Side-chain replacements in a minibinder for a Maribacter DUF4249 protein

The site on this DUF4249 family protein from Maribacter posed a problem of mixed chemistry. Its strands and neighbouring loops presented many carboxylates, interspersed with aromatic and aliphatic side chains. A binder had to cover the hydrophobic patches without leaving nearby acids stripped of water and unpartnered.

Target sequence: MKKIYLLFLVPFLFSFQCEDEIDPLYSSEFYIQNNSSIQLIWLNVDMEEIPIESMSDQFIGVSTDKDFLVPPSKTLAFNAITLYKKERSGDLTMVYLQRPIEDNLWSFDKLSQYEGIYQLIITNASLAP

Starting binder, 89 residues: QLSEKKKEARKKFRKYLRKAIKELRKYEKNGDEDALNAAKDIFKEMVDKFAKSKKDEKHLLRKFKAYYRELSGGDDEVFDKFLKKYKKQ

A model of the two together, with the target as the first chain:
């Protein structure tokens, strides 16, 4: 009984280790932090209008790579950041544009050797008049 | 500036995402319906632990889709089957 149990466990453990070795990828997550006083509307790559409330953050993409933490300028998750405000009419007015993406405008937090977080921090001063 | 509390929460969240993604990729490769169900169950557990509202759940679904799209090369059909099964429960 004990030997049969150990034989059953060995394939399980071996499969788990193989999955970890197959998937050691660097992972970069990208966020917008809305530190402005207004709701912002982010238009994503699927053309969805995603609201970002004042004093909240929003996940906007992820990139993986076998060799390095992908910075914002190299991600395929987006090629520009466009943020709008919604007018009382319902119309969207662009209040922020970053094109091209510039890495030095993002804050970076490394969570581990293979995991990093990039945040674009938006304040009232960031927004167009 | 991420606090240490936010960093730890994001690490735990990523562990659930990786598990769910691995199961969904198994389903993609071989049609294993048990793997599709496992992905659903793992994601539901993640929502139960981390989501405080329907808005949070929607945010987690977008995040899961983004990770799956990144790791699978952008095949949305498998994710749509996952989503259909997840919403039926």
């Amino acid at each position: 009984m004990k030997k049969i149990y150990l034989l059953f466990l060995v394939p399980f453990l071996f499969s788990f280790q193989c999955e970890d070795e197959i998937d050691p990828l660097y992972s970069s997550e990208f966020y917008i932090q809305n530190n402005s006083s207004i709701q912002l509307i982010w238009l994503n790559v699927d053309m969805e209008e995603i609201p970002i409330e004042s004093m909240s953050d929003q996940f906007i993409g992820v990139s993986t790579d076998k060799d390095f933490l992908v910075p914002p300028s190299k991600t395929l998750a987006f090629n520009a950041i466009t943020l709008y405000k919604k007018e009382r009419s319902g119309d969207l007015t662009m209040v922020y544009l970053q094109r091209p993406i510039e890495d030095n405008l993002w804050s970076f937090d490394k969570l581990s050797q293979y995991e990093g977080i990039y945040q674009l921090i938006i304040t009232n001063a960031s927004l167009a008049p | 500036q991420l606090s240490e509390k936010k960093k730890e929460a994001r690490k735990k969240f990523r562990k659930y995402l990786r598990k769910a993604i691995k199961e969904l990729r198994k389903y993609e490769k071989n049609g294993d319906e048990d793997a599709l169900n496992a992905a659903k169950d793992i994601f539901k557990e993640m929502v139960d632990k981390f989501a405080k509202s329907k808005k949070d759940e929607k945010h987690l679904l977008r995040k899961f889709k983004a990770y799956y799209r990144e790791l699978s090369g952008g095949d949305d059909e498998v994710f749509d089957k996952f989503l259909k099964k997840y919403k039926k429960q």

All structures and effects on binding were computed with a model rather than measured. The starting design met the target mainly through helices 1 and 3. Each variant was built on, and compared with, the best design at that point, termed the incumbent. Replacements always refer to the binder.

1. Y67R was predicted to diminish binding greatly. In helix 3, Y67 had hydrogen-bonded to target E29 and packed against both E29 and V62. Arginine formed a salt bridge with E29, hydrogen-bonded to target S27 and retained the V62 contact, but no longer packed against E29. Charge pairing apparently could not substitute for the broad, rigid ring, and the starting design remained the incumbent.

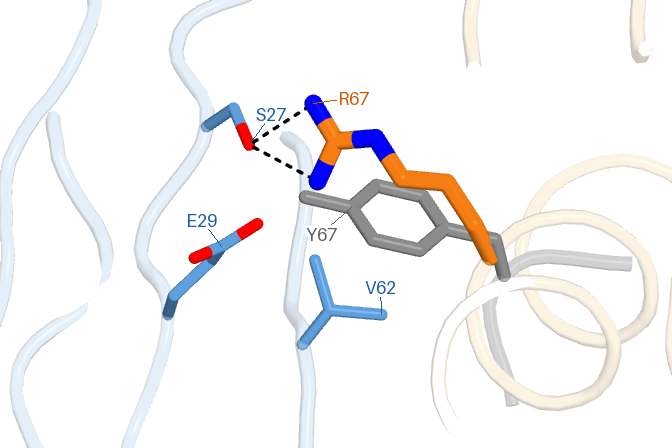
Y67R beside target S27, E29 and V62, with the old side chain in gray, the new one in orange and target residues in blue. These views use one predicted model apiece and draw its polar contacts as dashes; only those that persist from model to model count as bonds in the text.

2. With Q1Y/A66W, predicted affinity decreased. Either N-terminal residue only grazed the target. In helix 3, A66 had rested on target F59, and tryptophan also reached target V45 and A77. However, binder K11 lost its hold on target L111. The bulky indole may have shifted the binder, although the replacements were not separated. Neither was kept.

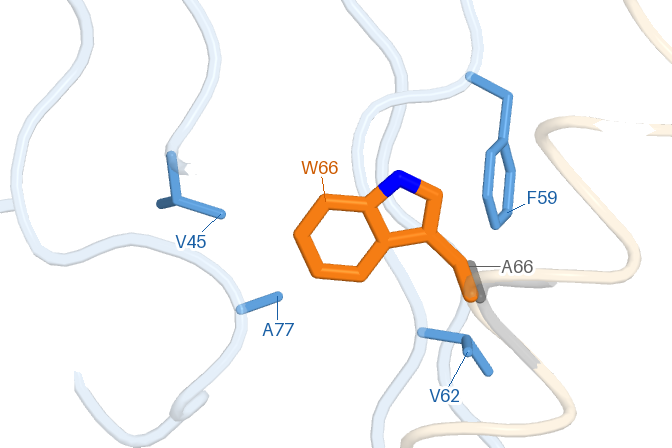
A66W with target V45, F59, V62 and A77.

3. R10K left predicted affinity essentially unchanged. Like arginine, lysine at this helix 1 position packed on target Y31 and I117 and paired with D57, and it added a hydrogen bond to Y31. Both residues offer an aliphatic stem with a cationic tip, which plausibly made them interchangeable. The incumbent stood.

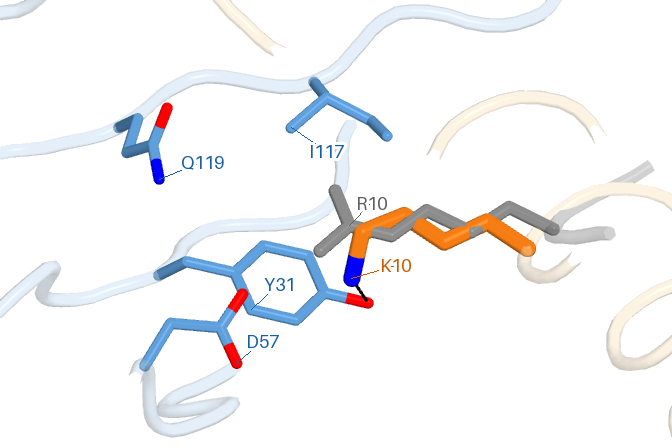
R10K with target Y31, D57, I117 and Q119.

4. For K7Y/R62K/Y67R, predicted affinity fell sharply. The incumbent's K7 had paired with target D109 and packed on L111, while R62 lay against target I50. The variant could not be docked reliably, so its contacts could not be interpreted. Y67R had caused a large decline alone and may have sufficed here. The set was discarded.

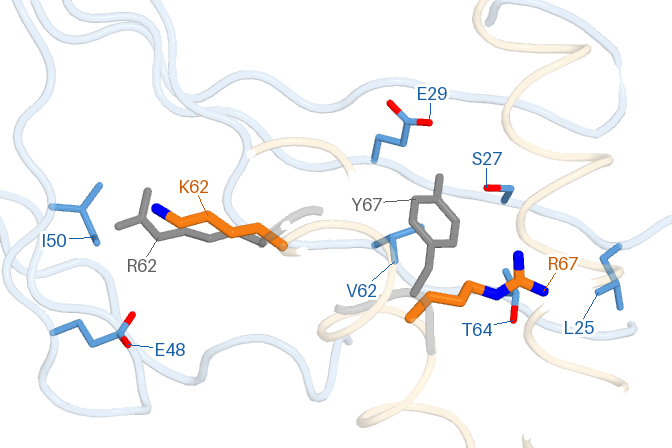
Y67R and R62K with target L25, S27, E29, E48, I50, V62 and T64.

5. L2I/Y67F/R69E/L71N was predicted to diminish binding and was dropped. Isoleucine preserved the N-terminal packing on target D109 and I117. F67 still covered target E29 and V62 but lacked the hydroxyl that had bonded to E29. Further along helix 3, R69E abolished a salt bridge with target D46, and L71N gave up packing on target T64. Any of these losses could have contributed.

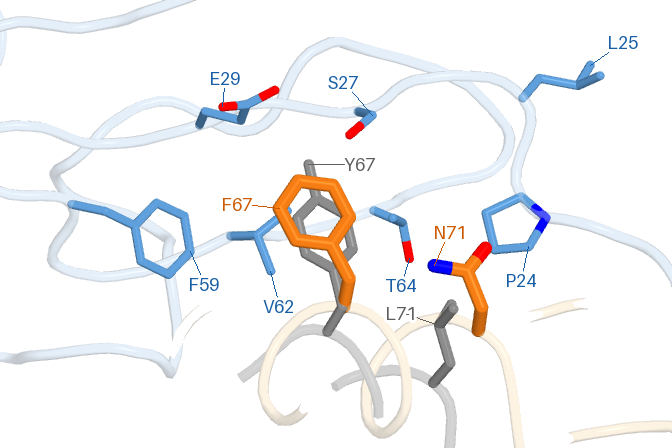
Y67F and L71N with target P24, L25, S27, E29, F59, V62 and T64.

6. Predicted affinity held steady with Q1F/L2I/L71Q. F1 remained peripheral, I2 packed on target L111 in place of I117, and Q71 left target T64 and merely brushed D23. Binder R10 exchanged target D57 for E29 as its salt-bridge partner. These edge positions appeared tolerant, and the incumbent was retained.

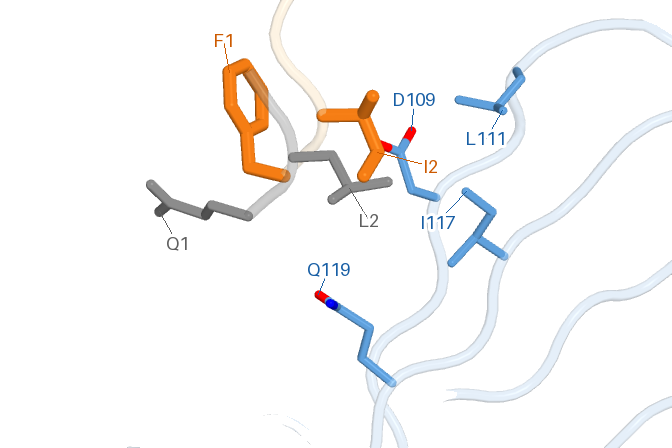
L2I and Q1F with target D109, L111, I117 and Q119.

7. K7R/R69M/E70S/L71V made no appreciable difference to predicted binding. R7 and M69 lost the salt bridges to target D109 and D46, respectively, and V71 made only glancing contacts. Serine, like E70, hydrogen-bonded to target T64 and packed on V62. Neither lost bridge seemed indispensable, though a new one between binder R10 and target E29 may have compensated. Nothing was carried forward.

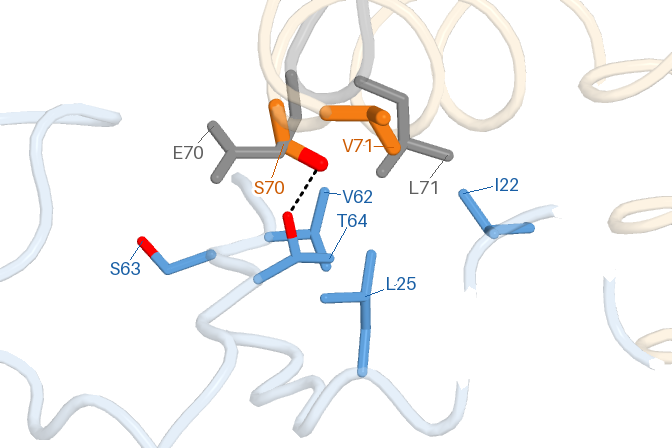
E70S and L71V with target I22, L25, V62, S63 and T64.

8. A66L/E70Q decreased predicted affinity and was set aside. Leucine gained no partner beyond target F59, which alanine already touched. Glutamine kept a hydrogen bond to target T64 but lost the bond to its backbone and the packing on V62. As with tryptophan, extra bulk at position 66 may have hindered close approach, but E70Q could equally have been responsible.

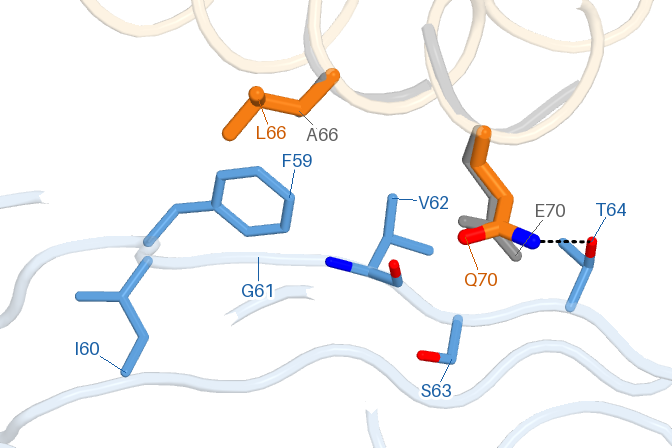
E70Q and A66L with target F59, I60, G61, V62, S63 and T64.

9. R10Y/H59Q/S72T was predicted to boost binding. Y10 surrendered the salt bridge to target D57 but extended its packing from Y31 and I117 to L111. In helix 3, H59 had leaned on target F59, whereas glutamine packed on Q58 and hydrogen-bonded to the backbone of target D57 and F59. Position 72 stayed clear of the interface. Better hydrophobic coverage and backbone pairing were both plausible causes, and this variant became the incumbent.

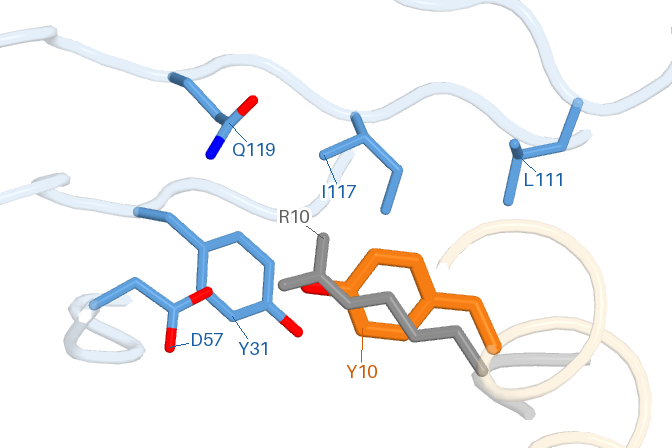
R10Y with target Y31, D57, L111, I117 and Q119.

10. Q1S had little effect on predicted affinity. The incumbent's Q1 bonded through its backbone to target S107, whereas serine only skimmed S107 and D109. A bond at a presumably mobile terminus seemed to be worth little, and Q1 stayed.

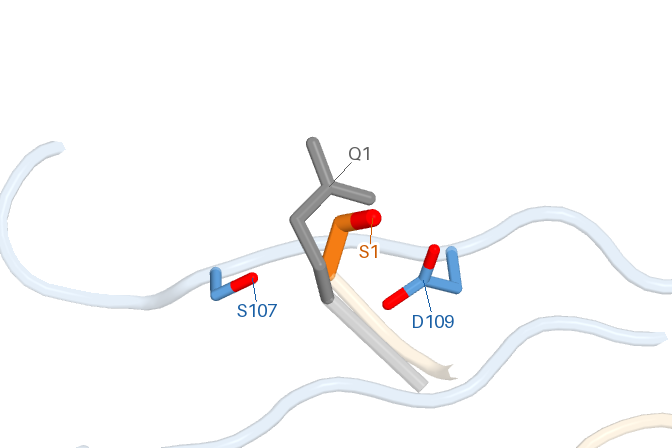
Q1S with target S107 and D109.

11. Predicted affinity decreased with R14F. From helix 1, R14 had formed salt bridges with target E29 and E115, while phenylalanine only packed against E115. In this background the ring apparently buried too little surface to repay the lost charge pairing, so arginine was retained.

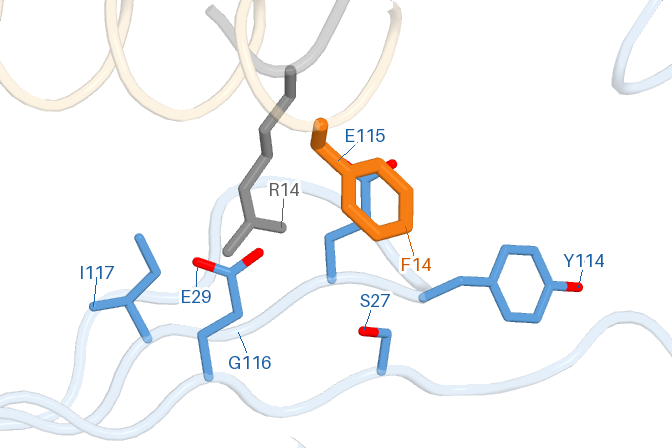
R14F with target S27, E29, Y114, E115, G116 and I117.

12. K6S was predicted to diminish binding. In the incumbent, K6 of helix 1 supplied a salt bridge to target D57, the former partner of R10. Serine made no lasting contact, and binder residues 1, 2 and 7 also lost interactions. The lysine, which was kept, probably helped to anchor this end of the helix.

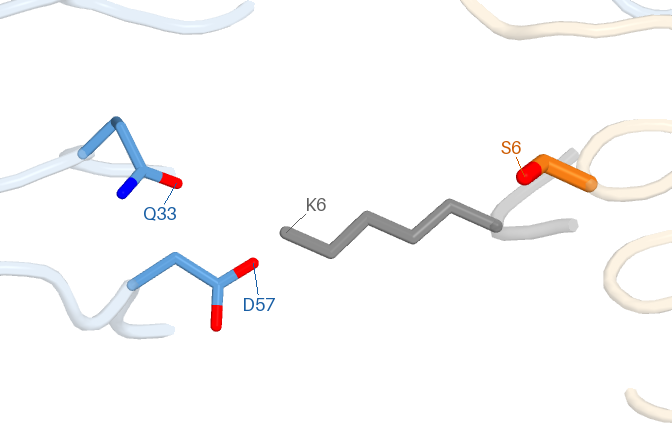
K6S with target Q33 and D57.

13. A66G/E70V left predicted binding about where it was. Glycine lost the contact with target F59, and valine packed on target V62 without the hydrogen bonds that E70 had made to T64. Those bonds were apparently dispensable in this pairing, and shrinking residue 66 seemed better tolerated than enlarging it. The incumbent was unchanged.

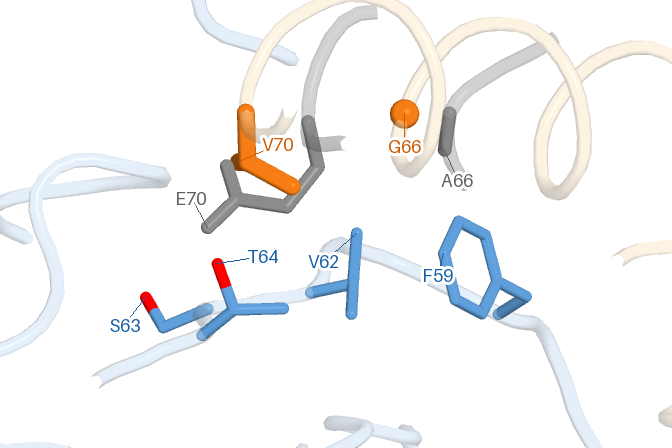
E70V and A66G with target F59, V62, S63 and T64.

14. With R14F/R25E, predicted affinity declined. F14 packed on target E29 and E115 but again forfeited the salt bridges to them. Later in helix 1, R25 had grazed target I22, and glutamate made no stable contact. An added acid may have been unwelcome beside the target's acidic loop, but R14F alone could account for the result. Both were rejected.

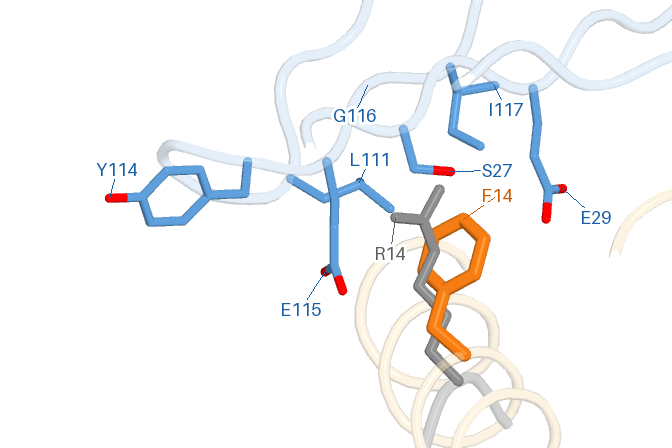
R14F with target S27, E29, L111, Y114, E115, G116 and I117.

15. E28L increased predicted affinity. Neither side chain at this helix 1 position engaged the target, so direct contacts did not explain the gain. Nearby, binder R25 now packed on target L25 and bonded to the D23 backbone, while K11 and Q59 lost some contacts. Removing a negative charge may have eased the approach to an acidic surface. The variant became the incumbent.

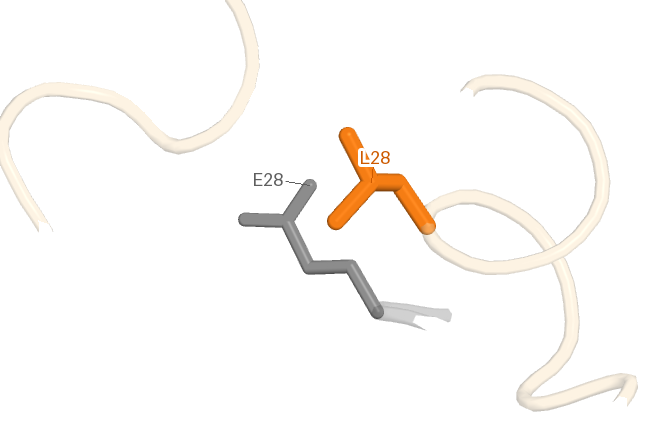
E28L, with the old binder laid onto the new pose and no target residue near enough to be drawn.

16. F13Q/R14F was predicted to boost binding. Residue 13 had no steady contact before or after. F14 again lacked the salt bridges, but now packed on target L111 and I117 as well as E29 and E115. Fuller burial may have repaid the loss, perhaps enabled by the neighbouring F13Q or the inherited E28L. Both replacements were carried forward.

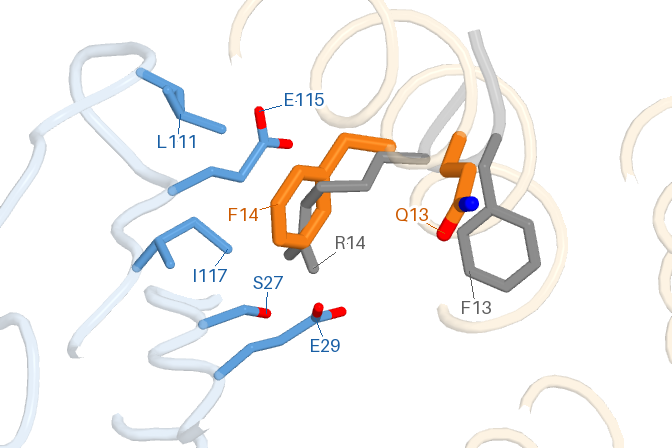
R14F and F13Q with target S27, E29, L111, E115 and I117.

17. Predicted affinity rose with Q1S/K12Q/I21V/F64I, and all were adopted. S1 preserved the backbone bond to target S107, V21 only brushed target L25, and residues 12 and 64 remained off the interface. The contacts offered no explanation. Since Q1S alone had been neutral earlier, altered packing within the binder was one possibility.

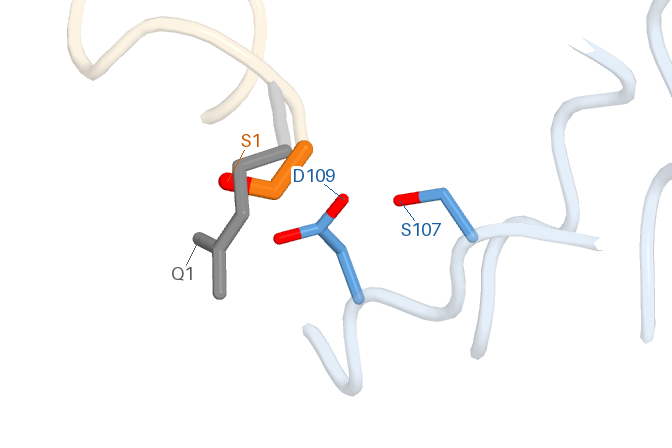
Q1S with target S107 and D109.

18. R25N/K55Y/R69K/E70R was predicted to diminish binding. In helix 3, Y55 gained hydrogen bonds to target Q58 and the D57 backbone, where lysine had scarcely reached the target. However, N25 released target I22, D23 and L25, K69 lost target D46, and R70 traded the bonds to target T64 for packing on V62. F14 also slipped off target E29 and L111. These losses together probably outweighed the gain, and the incumbent stood.

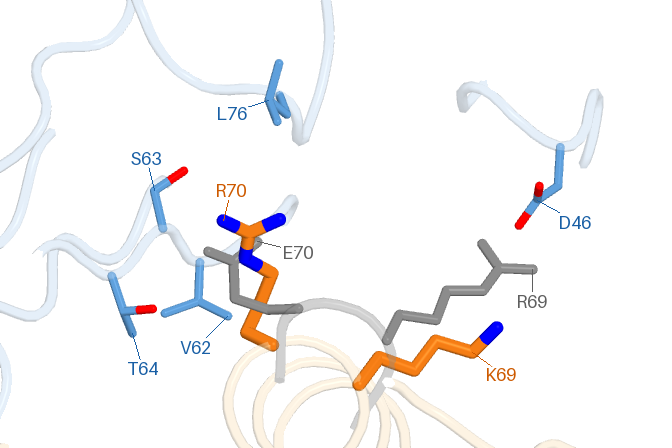
E70R and R69K with target D46, V62, S63, T64 and L76.

The best design was therefore variant 17, carrying Q1S/R10Y/K12Q/F13Q/R14F/I21V/E28L/H59Q/F64I/S72T. Its interface was modelled with confidence, and its predicted affinity far exceeded that of the starting design.

Final binder: SLSEKKKEAYKQQFKYLRKAVKELRKYLKNGDEDALNAAKDIFKEMVDKFAKSKKDEKQLLRKIKAYYRELTGGDDEVFDKFLKKYKKQ

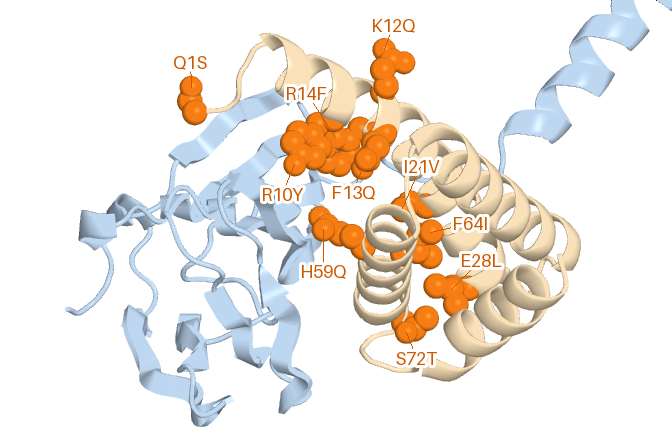
The whole final complex, with the target in pale blue, the binder in pale orange and side chains that differ from the start as orange spheres.

Overall, the predictions favored aromatic packing bordered by polar and cationic contacts. On helix 1, they favored tyrosine at position 10 over target Y31 and I117, and lysine at 6 beside target D57. Phenylalanine at 14 was favored only alongside Q13 and L28, when it reached target L111 and I117; otherwise arginine fared better. Binder K7, R18 and K63 paired with target D109, E115 and E29, respectively, and R25 held the target's loop around D23.

On helix 3, the predictions favored tyrosine at 67 against target E29 and V62, and a small residue at 66 over target F59. Glutamine at 59, bonded to the target backbone, belonged to a favorable set, while positions 1, 2, 70 and 71 tolerated some variation. The clearest replacements to avoid were arginine at 67 and serine at 6, with bulk at 66 also suspect. On this acidic target, a salt bridge alone did not guarantee stronger predicted binding, and residues outside the interface also mattered.